# A helical minibinder against a Bacillus cereus group ferredoxin

The starting design is a 76-residue minibinder that lays helices 1 and 3 against its target, a ferredoxin from the Bacillus cereus group. Every structure and outcome here is a model's prediction, with no binding measurements behind it.

Target sequence: MYTKVDKYTCIGCQICYSELPEIFASDPKGTAYVKLDDNKGTALIPIGWIELVKQEVNRCPVEAIKKDPDKPFS

Starting design: SSSSKAAKLRRLRKDVRKVKKVYNRYKREARRVGALTKEDEEELEEFEENEDEMEPEERQKSLAKKTKMILDRLRQ

Modelled complex:
């Protein structure tokens, strides 16, 4: 699984960063990003994190967290 | 389990508070820079009058939608 935050969709509510700081962080403006790959969406999420990341994808109130089961983001 | 359900509800209420905090911050900023029209202000006021009657999940999503609208105004 690959994941990234759409920074234009993110409202900076900090939910994902607060719940899963191992994967998500906020930039100085409060916009969330995936730490692992600097939000590129190109690094495979470690298998032990997949279910927790899926939970944050579902919890995002603006659906800013994208996922792909098979393909890295371009 | 009932303890898992209680923890989930506490998280949802906490999430609503997090979204409300950023909503208020962006609303203040948008007013300061004049980014909201009178129609925008009326829409936000009507939303706020009805907000307390919403279930927490619906409230979170509605707050997030209004917050996104304000953010879009700030970006123009």
């Amino acid at each position: 699984m690959y994941t990234k935050v759409d920074k234009y969709t993110c409202i900076g509510c900090q939910i994902c960063y607060s719940e899963l700081p191992e994967i998500f962080a906020s930039d100085p403006k409060g916009t969330a990003y995936v730490k692992l790959d600097d939000n590129k969406g190109t690094a495979l999420i470690p298998i032990g994190w997949i279910e927790l990341v899926k939970q944050e994808v579902n919890r995002c109130p603006v659906e800013a967290i994208k996922k792909d089961p098979d393909k890295p983001f371009s | 389990s009932s303890s898992s359900k209680a923890a989930k509800l506490r998280r949802l209420r906490k999430d609503v508070r997090k979204v409300k905090k950023v909503y208020n911050r962006y609303k203040r900023e948008a007013r300061r820079v004049g980014a909201l029209t009178k129609e925008d202000e009326e829409e936000l006021e009507e939303f706020e009058e009805n907000e307390d009657e919403m279930e927490p999940e619906e409230r979170q999503k509605s707050l997030a939608k209004k917050t996104k609208m304000i953010l879009d105004r700030l970006r123009q």

On binder helix 1, Asp15 forms a salt bridge with target Arg59, which also lies against the like-charged binder Arg11. Binder Asp15 and Lys18 touch target Ile15, Val22 covers target Cys13, and Tyr26 hydrogen-bonds to the backbone of target Ile11. On helix 3, Gln60 and Ala64 rest on target Pro61, while Thr67, Lys68 and Leu71 surround target Ile11. Binder Arg75 hydrogen-bonds to the backbone of target Tyr8.

Each mutant is built from and compared with the template, the best design so far. All edits are to the binder.

## D15L, Q60M, A64Y

This mutant greatly underperforms the starting design in silico and has no reliable pose. Leu15 cannot form a salt bridge with target Arg59, and Tyr64 may crowd target Pro61, where alanine fits.

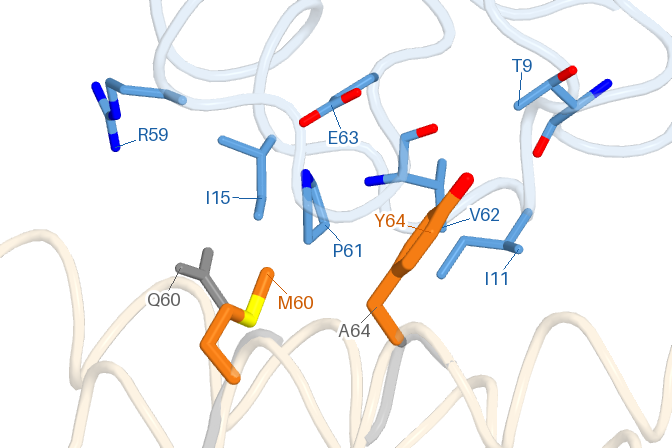
A64Y and Q60M overlaid on the template pose near target Arg59 and Pro61, with old side chains gray, new ones orange and target residues blue. Throughout, dashed lines are the polar contacts of just the one model drawn; the text goes by what most predictions agree on, which may be fewer bonds.

## A64Y, T67M, R75W

Predicted affinity is much lower, and the binding mode is uncertain. Larger side chains at 64 and 67 may obstruct target Pro61 and Ile11, while tryptophan replaces the arginine that bonds to target Tyr8.

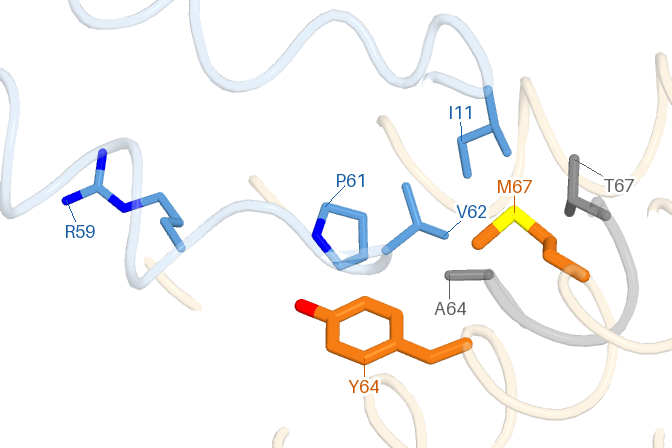
A64Y and T67M with target Ile11 and Pro61.

## V19A, V22Y, R75L

These edits are predicted to weaken binding sharply. No dependable complex emerges. Tyr22 may be too large for valine's place on target Cys13, and Leu75 has no side-chain hydrogen-bond donor.

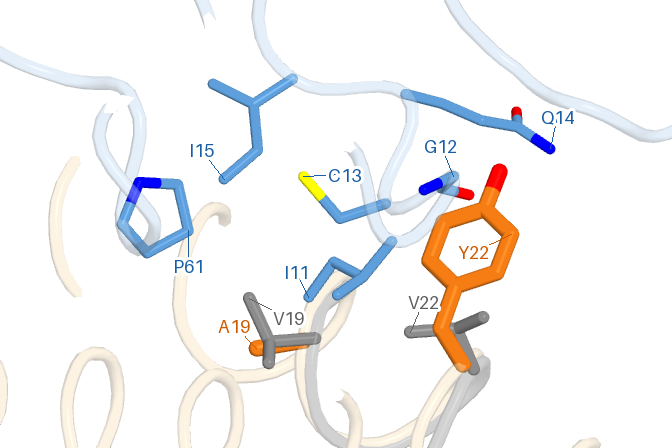
V22Y and V19A overlaid on the template pose near target Cys13 and Pro61.

## R11D, V22F, L71R

The mutant is far inferior by the score, with its placement unresolved. Asp11 removes a like charge beside target Arg59, but any benefit may be outweighed by a ring against target Cys13 and a charge against the hydrophobic target Ile11.

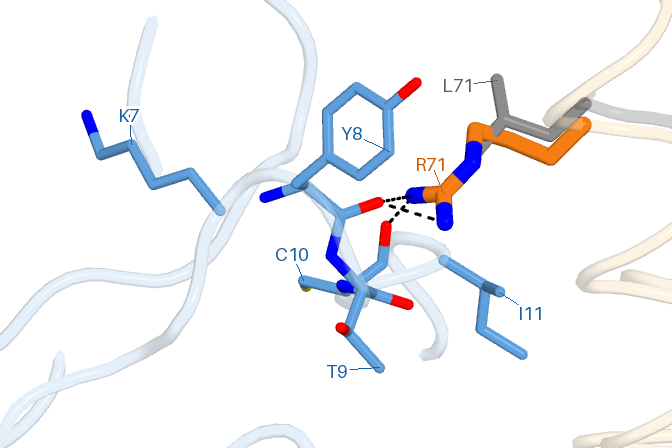
L71R with target Tyr8 and Ile11.

## D15L, K18H, V22Y

This combination is computed to be strongly unfavorable. Its pose is unreliable, but the edits remove the charge paired with target Arg59 and put rings beside target Ile15 and Cys13, plausibly spoiling the fit of helix 1.

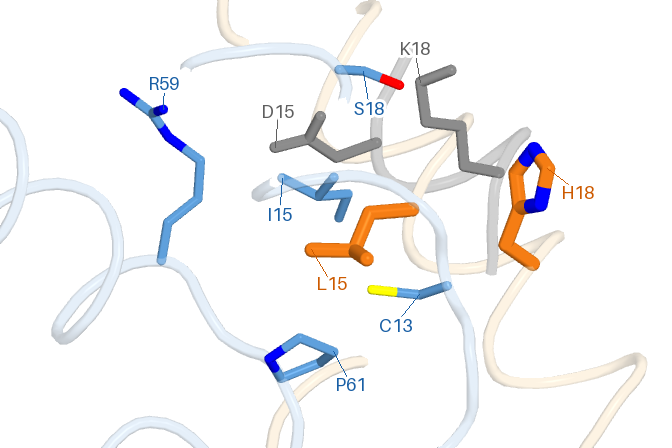
D15L and K18H with target Cys13, Ile15 and Arg59.

## V16I, K18A, E45K

The mutant outperforms the starting design in silico and becomes the template. Ala18 keeps lysine's contact with target Ile15, and binder Val19 now settles on target Pro61. A short, uncharged, helix-favoring residue at 18 may let helix 1 seat better. Ile16 and Lys45, the latter on helix 2, make no persistent target contact, although either could contribute indirectly.

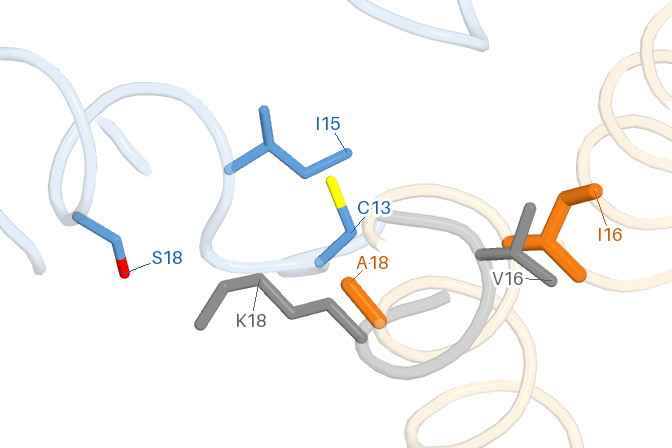
K18A and V16I with target Cys13 and Ile15.

## R11D, D15E, Y26F

Predicted affinity falls far below the template's. Glu15 preserves the salt bridge, but Asp11 loses contact with the target. Phe26 lacks the hydroxyl that bonds to the backbone of target Ile11 and only grazes that residue, suggesting the loss of an anchor.

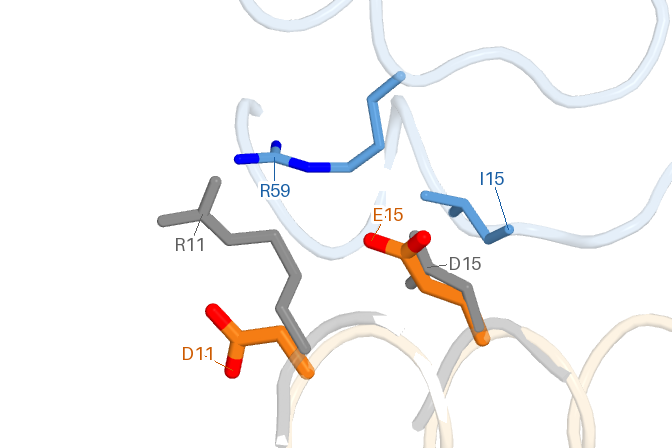
D15E and R11D with target Ile15 and Arg59.

## R11Q, D15E, K68A

The mutant is inferior by the score. Gln11 trades its contact with target Arg59 for a hydrogen bond to target Glu19, and Glu15 retains the salt bridge. Ala68, however, is too short to reproduce lysine's packing across target Tyr8, Thr9 and Ile11, a plausible cost.

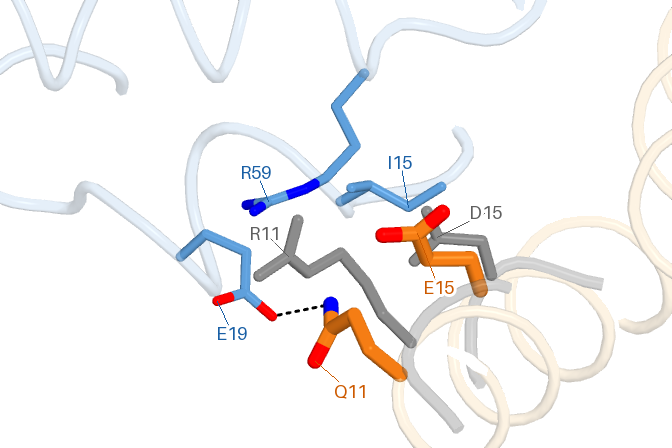
D15E and R11Q with target Glu19 and Arg59.

## R11Q, D15E, V22P

These edits are predicted to weaken binding. Gln11 and Glu15 behave as before, and Pro22 still touches target Cys13, but binder Gln60 leaves target Pro61. Proline may distort helix 1, though the edits shared with the previous mutant could also be responsible.

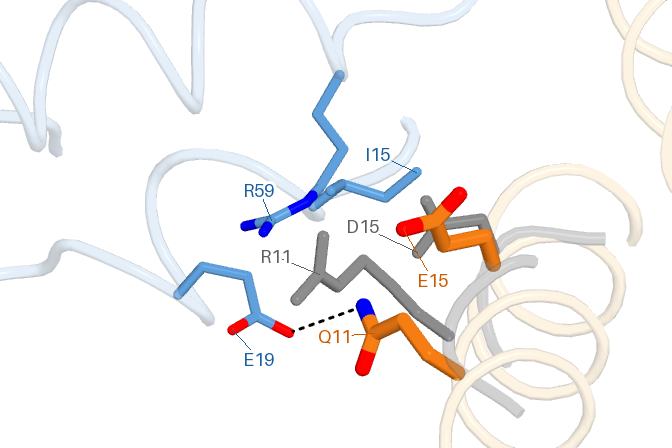
D15E and R11Q with target Ile15, Glu19 and Arg59.

## R11K, D15Y, R75Q

The mutant underperforms in silico. Lys11 forms a salt bridge with target Glu19, while binder Lys14 loses its own. Tyr15 hydrogen-bonds to target Glu19 and Arg59 but lacks aspartate's charge. Gln75 leaves target Tyr8, whose backbone binder Lys68 now engages. Binder Ala18 and Val19 also lose their packing, so the new polar contacts may come at the expense of close fit.

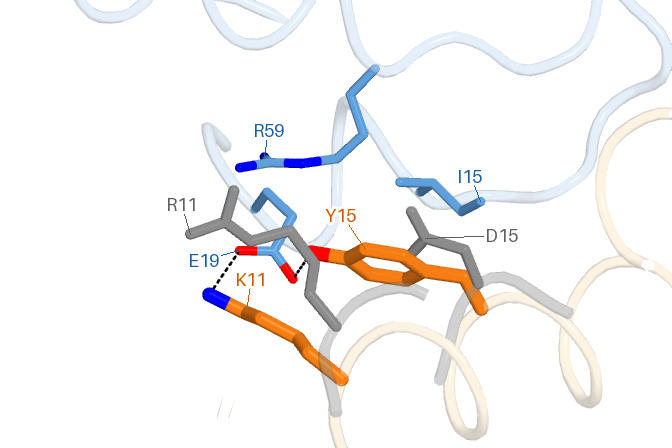
D15Y and R11K with target Ile15, Glu19 and Arg59.

## A64G, K68S, R75Y

This set is computed to be highly unfavorable. The smaller Gly64 and Ser68 only brush the target, and Tyr75 does not hold target Tyr8. Binder Lys61 gains backbone hydrogen bonds to target Asn58 and Cys60, but Tyr26 loses its bond to target Ile11. Stripping helix 3 appears to shift the whole interface.

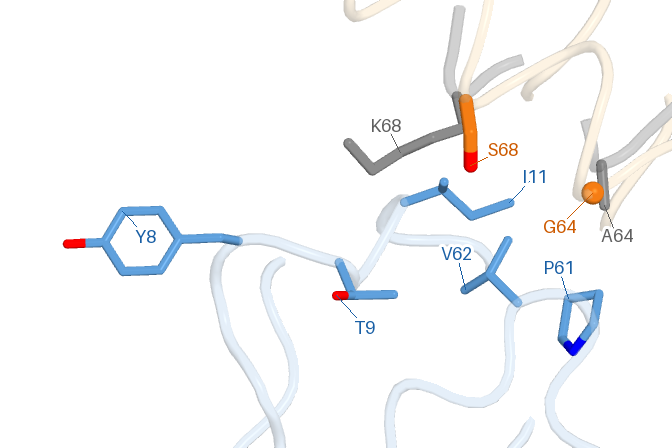
K68S and A64G with target Thr9, Ile11 and Pro61.

## R11K, D15N, T67I

Predicted affinity is far lower, and the model finds no convincing pose. Asn15 is neutral, giving up the ion pair with target Arg59, and Ile67 adds bulk beside target Ile11. Either may matter.

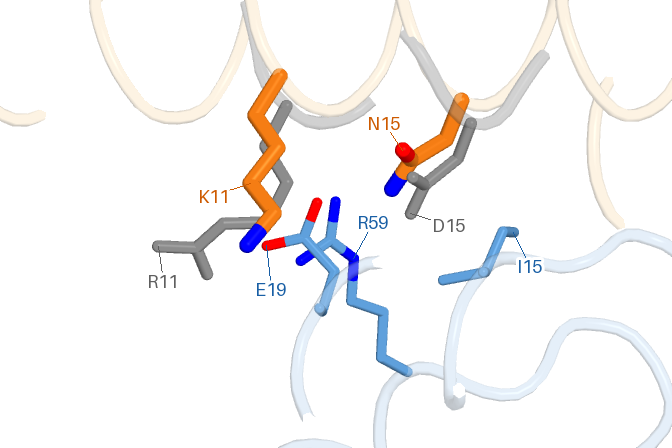
D15N and R11K overlaid on the template pose near target Glu19 and Arg59.

## S3N, K5P, S62R

The mutant is superior by the score and replaces the template. Positions 3 (N-terminal loop), 5 (helix 1) and 62 (helix 3) make no sustained target contact before or after, so contacts do not explain the gain. Proline is often tolerated at the start of a helix, and an effect on the binder's own fold is possible.

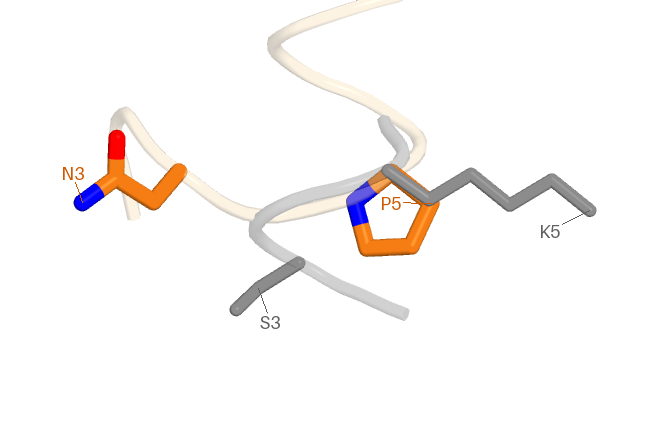
S3N and K5P, with the old binder overlaid on the new pose and no target residue close enough to draw.

## R11W, V22L, T67Y

These edits are predicted to weaken binding severely, leaving the pose in doubt. Leu22 and Tyr67 enlarge side chains that already meet target Cys13 and Ile11, so crowding is plausible. Trp11 replaces an arginine that now only skims target Arg59.

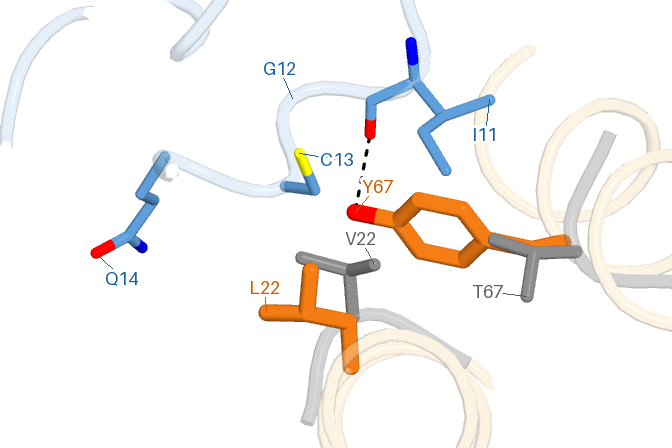
V22L and T67Y with target Ile11 and Cys13.

## K14A, V19P, L71I

The mutant falls far short of the template in silico and cannot be placed with confidence. Ala14 removes the charge paired with target Glu19, Pro19 may kink helix 1 where it meets target Pro61, and Ile71 changes the shape presented to target Ile11.

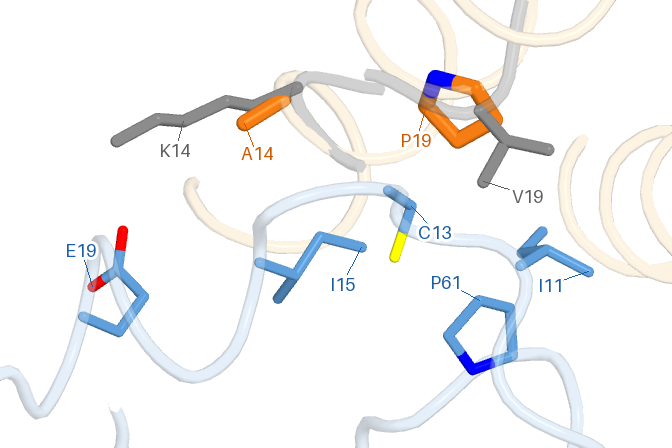
V19P and K14A overlaid on the template pose near target Glu19 and Pro61.

## Y26M, A64G, K68L

Predicted affinity is lower. Met26 loses the hydrogen bond and most of the packing at target Ile11, and Gly64 again has little hold on target Pro61. Leu68 keeps target Thr9 and Ile11 but not Tyr8, suggesting that lysine's reach is useful.

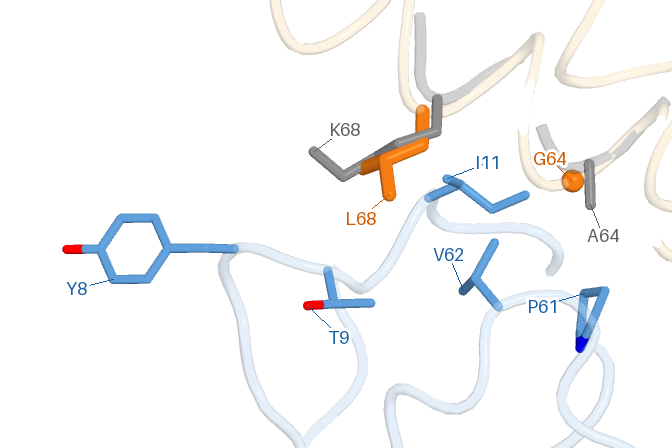
K68L and A64G with target Tyr8, Ile11 and Pro61.

## R11K, T67L, D72A

The mutant is markedly inferior by the score. Lys11 and Ala72 give up only marginal contacts, and Leu67 still meets target Ile11. However, binder Tyr26 loses its hydrogen bond, and Lys68 moves from target Thr9 and Ile11 to Val62. The larger leucine may displace its neighbors.

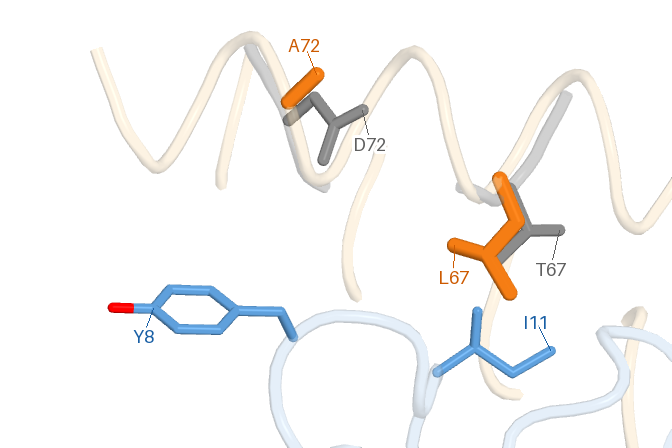
T67L and D72A with target Tyr8 and Ile11.

## A18V, Q60L, R75M

These edits are computed to be unfavorable. Leu60 stays on target Pro61, but Met75 loses target Tyr8 and Val18 scarcely meets target Ile15. Binder Val19, Val22 and Tyr26 all lose packing, perhaps because the branched Val18 changes how helix 1 sits.

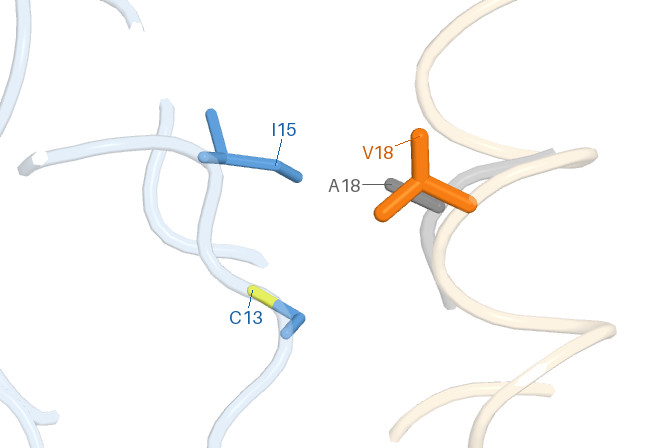
A18V with target Cys13 and Ile15.

## D15G, A18P, L71M

The mutant underperforms by a wide margin in silico. Met71 retains target Ile11, but Gly15 loses the salt bridge and Pro18 only grazes target Ile15. Glycine and proline both tend to destabilize helices, which may explain why binder Lys14 and Tyr26 also disengage.

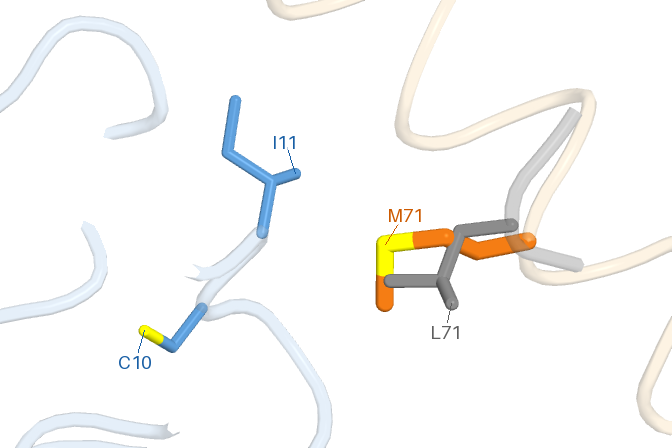
L71M with target Cys10 and Ile11.

## The final design

The best design carries V16I, K18A and E45K together with S3N, K5P and S62R. It far outperforms the starting design in silico, and its interface is predicted with confidence. Among the edited residues, only Ala18 steadily contacts the target.

Final sequence: SSNSPAAKLRRLRKDIRAVKKVYNRYKREARRVGALTKEDEEELKEFEENEDEMEPEERQKRLAKKTKMILDRLRQ

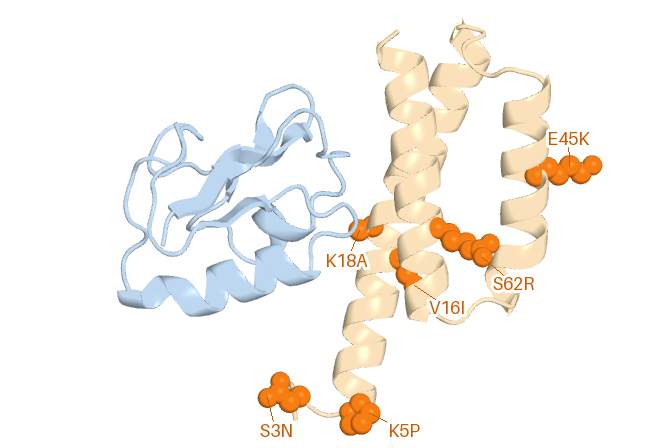
The final complex, with the target pale blue, the binder pale orange and side chains that differ from the start as orange spheres.

## What the target wants from a binder

Because every mutant combines several edits, preferences at single positions are inferences. The predictions favor a close fit around target Ile11, with binder Tyr26 bonding to its backbone and compact Thr67, long Lys68 and hydrophobic Leu71 enclosing its side chain. They favor small residues over the neighboring surface: binder Ala18 on target Ile15, Val22 on target Cys13, and Val19 and Ala64 on target Pro61, alongside Gln60. At the edges, they favor binder Asp15 paired with target Arg59, Lys14 with target Glu19, and Arg75 bonded to the backbone of target Tyr8.

The predictions disfavor mutants that enlarge binder positions 22, 64 or 67, shorten Lys68, remove the Tyr26 hydroxyl or the charge at 15, or put proline or glycine within the contacting stretches of helix. They favor keeping these contacts intact while exploring positions at the margin of the interface and beyond it.